User: The target is oxidized purine nucleoside triphosphate hydrolase from Deinococcus.

Target sequence: MKRCAVLLPTDGKRVLLGLKKRGFGQGKIVELGGKIEPGESPDDTARRELHEESNLQALDTHAAGEVIFEFSARPDLNLHVFVFVTHRWEGVPCESDEIAPEWFETAALPYARMWADAPHWLPQVLRGEQVKYRFVFADDGETIAQITLLEEHAH

Starting nanobody, numbered sequentially along the chain: QVQLVESGGGLVQAGGSLRLSCAASGRTSLRPFRGWFRQAPGKERESVAAIFPATGIAHYADSVKGRFTISRDNSKNTVYLQMNSLKPEDTAVYYCAAGRTLIIDGLTGFAYWGQGTQVTVSS

Folding the sequences together gives this model.
Amino acid sequence: MKRCAVLLPTDGKRVLLGLKKRGFGQGKIVELGGKIEPGESPDDTARRELHEESNLQALDTHAAGEVIFEFSARPDLNLHVFVFVTHRWEGVPCESDEIAPEWFETAALPYARMWADAPHWLPQVLRGEQVKYRFVFADDGETIAQITLLEEHAH
Amino acid sequence: QVQLVESGGGLVQAGGSLRLSCAASGRTSLRPFRGWFRQAPGKERESVAAIFPATGIAHYADSVKGRFTISRDNSKNTVYLQMNSLKPEDTAVYYCAAGRTLIIDGLTGFAYWGQGTQVTVSS
């Protein structure tokens, strides 16, 4: 299963997301992040990818849990995502080749332009809560068939 | 362990309304999904509605869409089922359920159940 990390810059009222410009999920609004490289912790990946995709340097990171995505029709696309939040950063968002960053109000997130899992976990993370869910996408690769709370990591 | 206590059932005339409540206690955060089910005499238990209280996202069986609304009050660990435009076919024991998994097709996957509350709709 591919391991990824994402980092959400937020001040509680707004969150930085991005329009995916290329590849799987092109045209969707996604969290900023990417694949964990050999020798990286998930935190390392989250900070590196935020900087590469948006120019922001996170000054703090807070672990916010994990989400697992399973695609019944395409199990080669399955992901284990480590989720982080930052409340302090340097720089101004800049577009990269992969992502066009954009600020969104946390009260009006663009769910119609996002993957279908996002409404089920992103609000909890933005409130400062921990999430640990498994989402199973149906055969169409777009709708959610199943949601499970993963109990093995309760603190 | 999650304990679920339903209330608000009763006798009502067709076209009327009732509001059911389900108070949850115990390790409620470990069983985050909630649902309402019903069982009429001689019939199998069927799903009515489900909600993810953390986000308020709700799902409904086709037979109740537009008539029933599931909602929550997280400060009380309580979910509600507002039942409007009731029909004699809605007569059943209504059960609150909780679980760590929600299977969207069929609104199933719940492992914990209340004792039920009777709803009777007279013609």

Reply: Every structure and effect on binding here is computed by a predictive model, not measured.

User: The first variant is p.Asp105Pro, in CDR3, where the binder's aspartate only grazes the target's Ala145. What happens?

Reply: It is predicted to bind more tightly and becomes the template. Pro105 packs against Ala145, and the binder's Arg100 gains packing on the target's Thr148 and Leu149. Proline restricts the backbone, which may steady CDR3 where it pairs with a target strand.

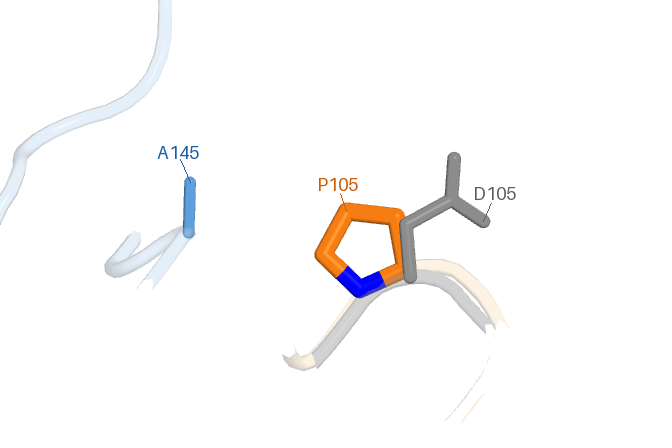
The p.Asp105Pro site beside target Ala145, with the old side chain gray, the new one orange and target residues blue. The close-ups each come from a single predicted structure, whose polar contacts are dashed; a bond that most other predictions lack is treated as absent in the text.

User: What about p.Thr55Arg? This CDR2 threonine rests against His120, in a target helix.

Reply: The mutation is predicted to be strongly deleterious. Arg55 finds no stable partner, the binder's Ala54 leaves target Gln124, and its Arg31 loses a salt bridge to target Glu151. A long, charged side chain probably fits poorly where a compact one lies against the helix.

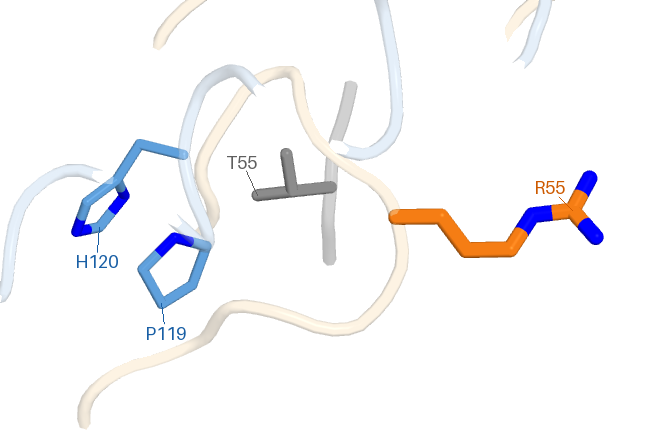
The p.Thr55Arg site with target Pro119 and His120.

User: Next is p.Arg100Trp + p.Ile104Glu. In CDR3, Arg100 touches the target's Thr148, Leu149 and Glu151, and Ile104 its Ile144, Ala145 and Ile147. They form backbone hydrogen bonds with Leu149 and Ala145, respectively.

Reply: Predicted binding is far weaker, and the model cannot place the binder reliably. A charge among nonpolar residues could be costly, as could a bulky ring at 100, but their effects cannot be separated.

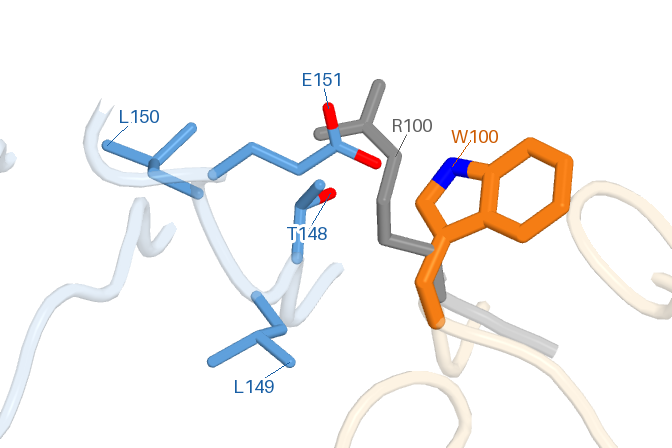
The p.Arg100Trp site with target Thr148, Leu149, Leu150 and Glu151.

User: And p.Thr101Asn? The CDR3 threonine packs against target Gln146 and hydrogen-bonds to target Thr148.

Reply: This is computed to be highly unfavorable. Asn101 still hydrogen-bonds to Thr148 and now packs on it, but leaves Gln146, and the Arg31 salt bridge disappears. The hydrogen bond alone seems insufficient; threonine's branched shape, well suited to strands, probably matters too.

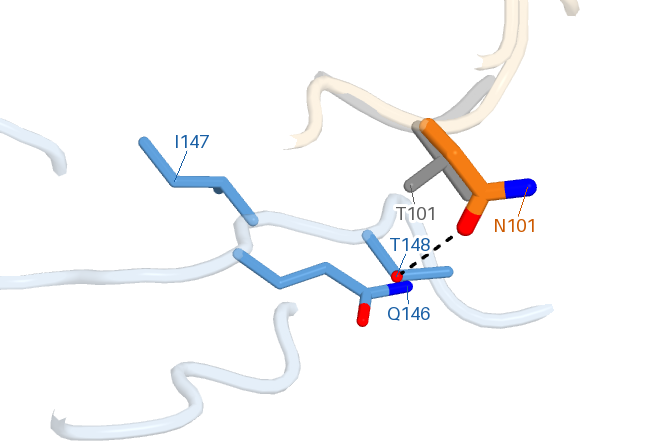
The p.Thr101Asn site with target Gln146, Ile147 and Thr148.

User: How does p.Pro105Ser fare, given that the proline lies against target Ala145?

Reply: The variant is predicted to bind more weakly. Ser105 hardly reaches Ala145, and the Arg31 salt bridge is lost. Serine likely offers neither the ring's packing surface nor its rigidity.

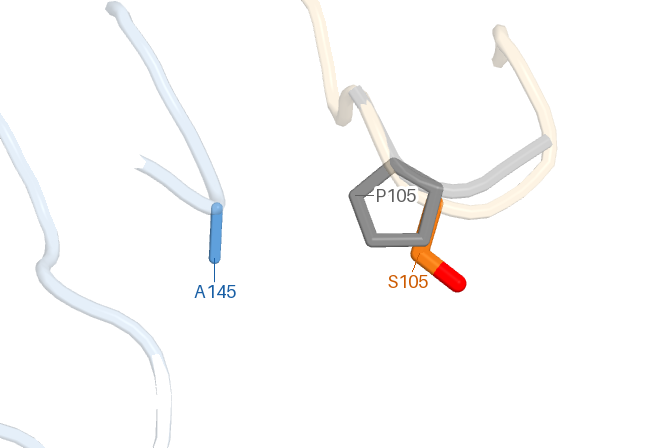
The p.Pro105Ser site beside target Ala145.

User: Consider p.Ile57Thr + p.Ile103Leu. Ile57 in CDR2 covers the target's Pro119 and His120, while Ile103 in CDR3 meets its Gln146.

Reply: The pair is predicted to be markedly deleterious. Thr57 retains only His120, Leu103 still meets Gln146, and the binder's Pro105 comes off Ala145. Less nonpolar cover on the helix is a plausible cause, though altered branching at 103 may contribute.

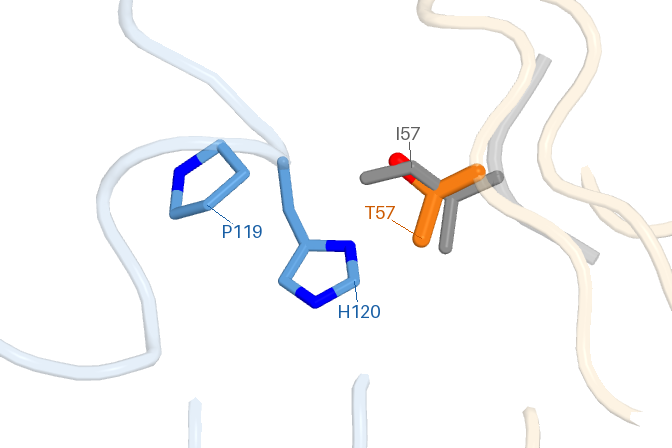
The p.Ile57Thr site with target Pro119 and His120.

User: What of p.Leu30Val + p.Thr101His? Leu30 in CDR1 brushes target Leu149 and Glu151, and Thr101 engages target Gln146 and Thr148.

Reply: Much weaker binding is predicted. Val30 only skims Leu149. His101 behaves like the asparagine, keeping the Thr148 hydrogen bond but giving up Gln146. That resemblance points toward position 101, without clearing the valine.

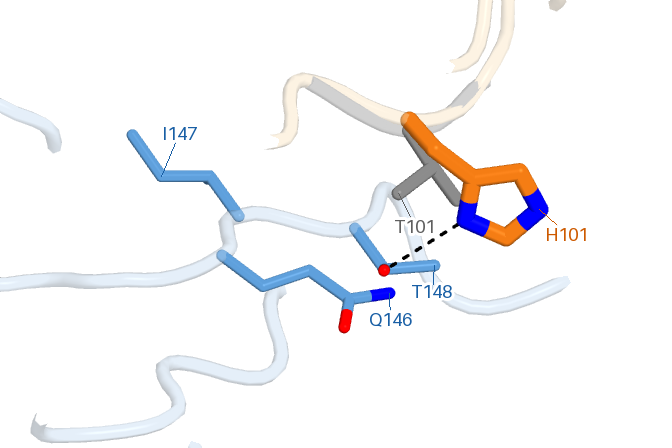
The p.Thr101His site with target Gln146, Ile147 and Thr148.

User: Now p.Thr28Arg + p.Pro32Trp, both in CDR1. Thr28 has no lasting target contact, and Pro32 packs against target Leu149.

Reply: This variant is predicted to bind more tightly and takes over as the template. Arg28 stays free and Trp32 only grazes Leu149, but the binder's Phe33 and Phe52 now pack on that leucine. Meanwhile Arg31 loses its salt bridge, and Arg100 its packing on Thr148 and Leu149. The benefit may come from rearranged loops, and neither mutation can be credited alone.

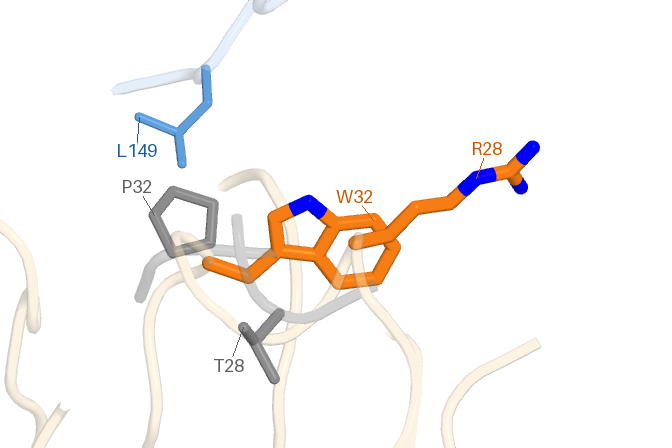
The p.Pro32Trp and p.Thr28Arg sites, with target Leu149.

User: What does p.Thr55Arg do on this template, where the threonine lies against target Gln124?

Reply: It is again computed to be very unfavorable. Arg55 merely brushes the target's Arg127, while the binder's Ile57 loses Pro119 and its Ile103 loses Gln146. Two backgrounds now suggest that arginine is too large here, and the nearby positive charge may add repulsion.

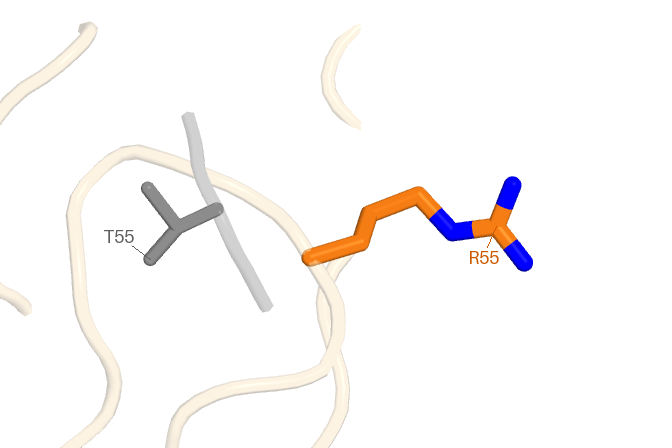
The p.Thr55Arg site, with the earlier binder laid onto the new pose and no target residue close enough to draw.

User: Take p.Leu102Arg + p.Ile103Val + p.Pro105Arg. Leu102 pairs its backbone with target Ile147, Ile103 touches target Gln146, and Pro105 touches target Ala145.

Reply: The combination is predicted to be severely deleterious, with no dependable binding pose. Two added charges and the loss of proline could disrupt strand pairing, but no single mutation can be blamed.

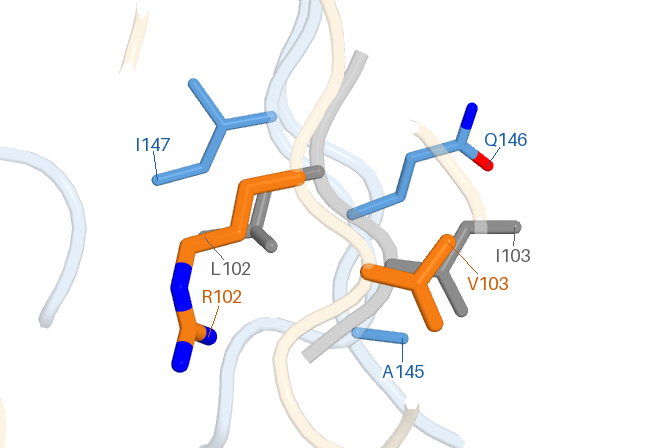
The p.Leu102Arg and p.Ile103Val sites with target Ala145, Gln146 and Ile147.

User: And p.Pro105Val alone, at that same contact with Ala145?

Reply: The model predicts weaker binding. Val105 makes only glancing contact with Ala145, the binder's Ile104 loses Ile147, and its Phe33 loses Leu149. Aspartate, serine and nonpolar valine all trail proline, suggesting that its ring matters more than hydrophobicity alone.

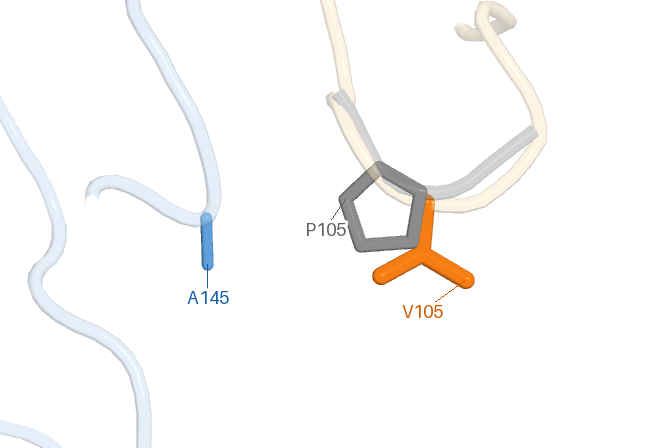
The p.Pro105Val site beside target Ala145.

User: What about p.Phe33Glu + p.Ile57Phe? Phe33 in CDR1 lies on target Ile147 and Leu149, and Ile57 on target Pro119 and His120.

Reply: They are computed to be strongly unfavorable, and no trustworthy pose emerges. Glutamate would put a charge against two aliphatic side chains, while phenylalanine might crowd the helix. Either could be responsible.

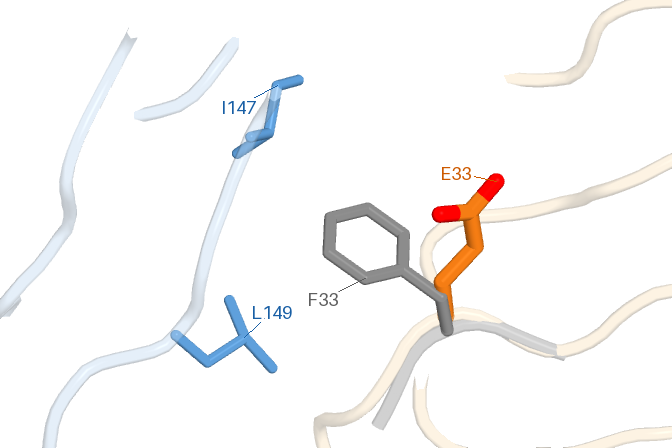
The p.Phe33Glu site with target Ile147 and Leu149, the variant laid onto the earlier design's pose.

User: How about p.Phe33Ala, which trims the side chain facing Ile147 and Leu149?

Reply: It is predicted to bind more weakly. Ala33 holds no steady contact, and the binder's Phe52 shifts from target Tyr133 and Leu149 to Ile147. A methyl group is probably too short to cover this nonpolar patch.

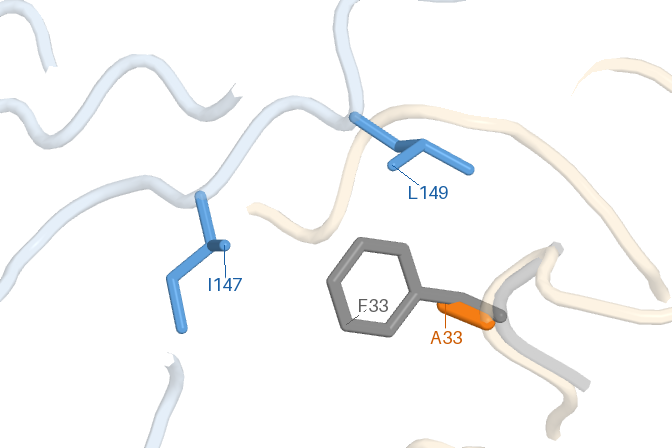
The p.Phe33Ala site with target Ile147 and Leu149.

User: Then p.Phe33Leu + p.Ile57Leu, replacing the residues on the target's Ile147 and Leu149 and on its Pro119 and His120?

Reply: The prediction is for much weaker binding. Leu33 keeps only Leu149, Leu57 keeps both helix contacts, and the binder's Phe52 trades Tyr133 and Leu149 for His120 and Ile147. These contacts do not readily explain so large a drop.

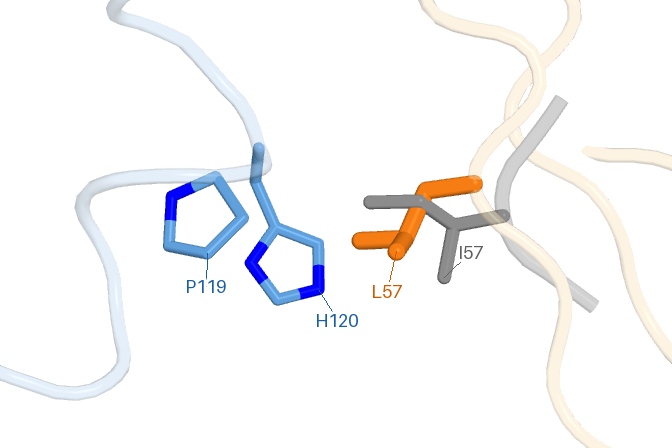
The p.Ile57Leu site with target Pro119 and His120.

User: Next is p.Arg31Asn + p.Phe33Ile + p.Ile104Leu. Arg31 in CDR1 skims the target's Gln124, Glu129 and Leu149, and Phe33 covers its Ile147 and Leu149. Ile104 touches its Ile144, Ala145 and Ile147.

Reply: This set is predicted to be beneficial and becomes the template. The binder's Asn31 and Trp32 both pack on target Glu152, and Ile33 holds Leu149. Leu104 loses Ile147 but keeps Ile144, Ala145 and the backbone hydrogen bond, while Pro105 leaves Ala145. Phe52 shifts just as in the previous variant, so that shift cannot explain the gain. The new Glu152 contacts may help, but no mutation is isolated.

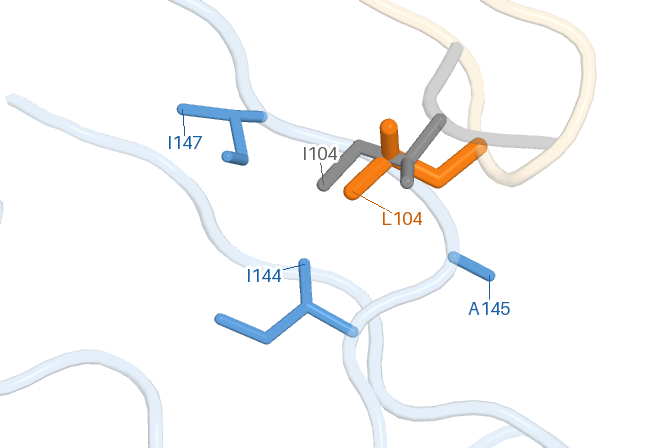
The p.Ile104Leu site with target Ile144, Ala145 and Ile147.

User: What happens with p.Trp32Leu, now that the tryptophan rests on target Glu152?

Reply: It is predicted to be neutral, and the template keeps Trp32. Leu32 gives up Glu152 and only brushes Leu149, so the tryptophan's contact appears dispensable.

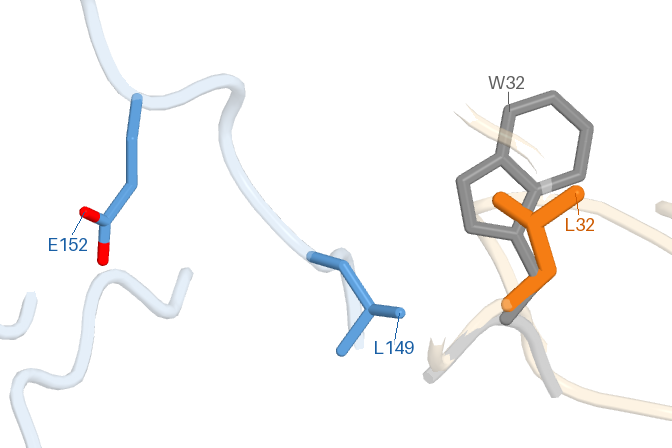
The p.Trp32Leu site with target Leu149 and Glu152.

User: And p.Trp32Phe + p.Leu104His? Trp32 touches target Glu152, and Leu104 packs on target Ile144 and Ala145.

Reply: This variant is predicted to bind far more weakly, despite a new salt bridge from binder Arg28 to target Glu151. Phe32 just grazes Leu149. His104 keeps its packing and backbone bond with Ala145 but loses Ile144. Since position 32 tolerates leucine, the more polar histidine is the likelier cause.

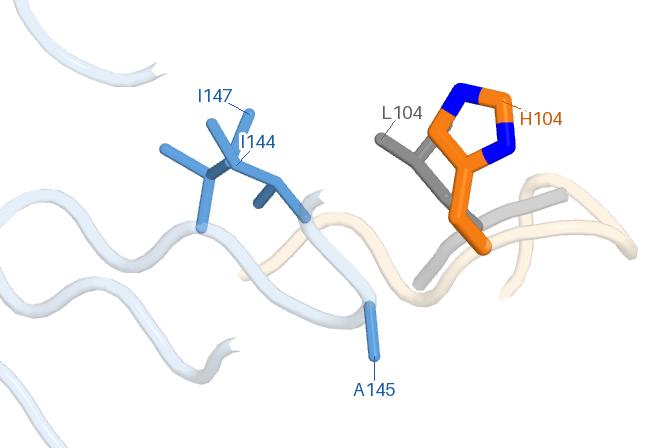
The p.Leu104His site with target Ile144, Ala145 and Ile147.

User: What about p.Arg100Asn + p.Thr101Val + p.Leu104Glu? Arg100 pairs its backbone with target Leu149, Thr101 engages target Gln146 and Thr148, and Leu104 covers target Ile144 and Ala145.

Reply: Together they are computed to be highly unfavorable. Asn100 keeps the pairing and adds a hydrogen bond to Leu149's backbone. Val101 packs on Gln146 and Thr148 but has no hydroxyl to bond with, and Glu104 loses Ile144. Backbone pairing survives, so side-chain losses probably matter, though their shares are unknown.

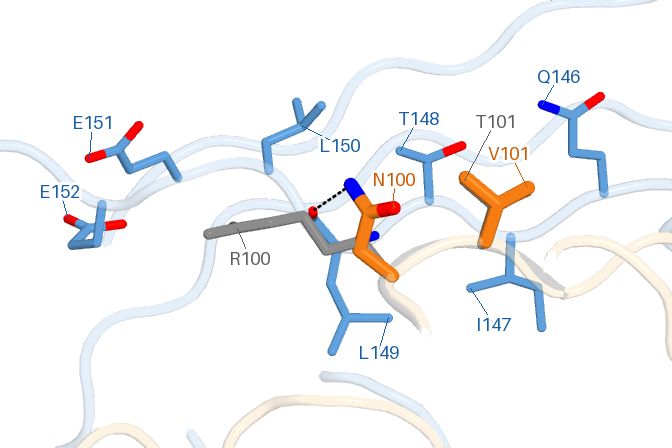
The p.Arg100Asn and p.Thr101Val sites with target residues Gln146 through Glu152.

User: Which design is best overall?

Reply: It is the template carrying p.Thr28Arg + p.Arg31Asn + p.Pro32Trp + p.Phe33Ile + p.Ile104Leu + p.Asp105Pro. It is predicted to bind far more tightly than the starting nanobody, with a confidently modelled interface.

Its sequence is: QVQLVESGGGLVQAGGSLRLSCAASGRRSLNWIRGWFRQAPGKERESVAAIFPATGIAHYADSVKGRFTISRDNSKNTVYLQMNSLKPEDTAVYYCAAGRTLILPGLTGFAYWGQGTQVTVSS

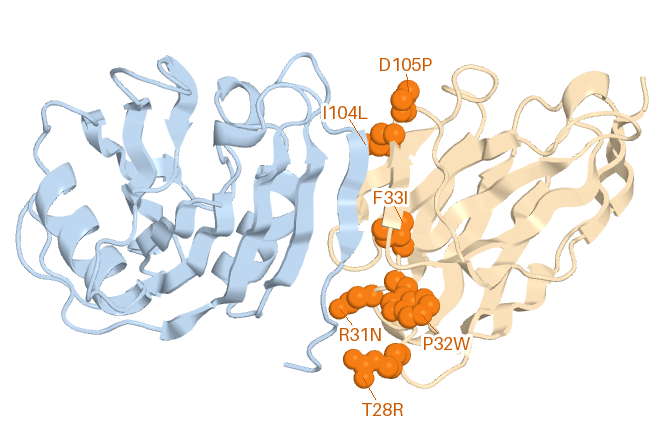
The whole final complex, with the target pale blue, the binder pale orange and side chains that differ from the start as orange spheres.

User: What does this target want from a binder?

Reply: The predictions favor a CDR3 that runs along a target strand, with binder positions 100, 102 and 104 pairing backbones with target Leu149, Ile147 and Ala145. Threonine suits 101, both packing on Gln146 and hydrogen-bonding to Thr148. Position 104 favors leucine or isoleucine reaching Ile144. Proline is preferred at 105, perhaps for rigidity, since its Ala145 contact is absent from the best design. Arg100, Leu102 and Ile103 are never changed alone, so their individual needs remain uncertain.

On the target's helical surface, the predictions favor compact Thr55 against His120 and Gln124, and Ile57 against Pro119 and His120. The binder's Phe52 spans His120 and Ile147, and its Ala54 backbone bonds to Arg127. In CDR1, position 33 seems to need a sizeable nonpolar side chain on Leu149, while 32 accepts tryptophan or leucine.

The predictions argue against arginine at 55, asparagine at 101, alanine at 33, and aspartate, serine or valine at 105. Polar or charged residues at 104, glutamate at 33 and replacements for Ile57 also look risky, though that evidence comes only from combined mutations.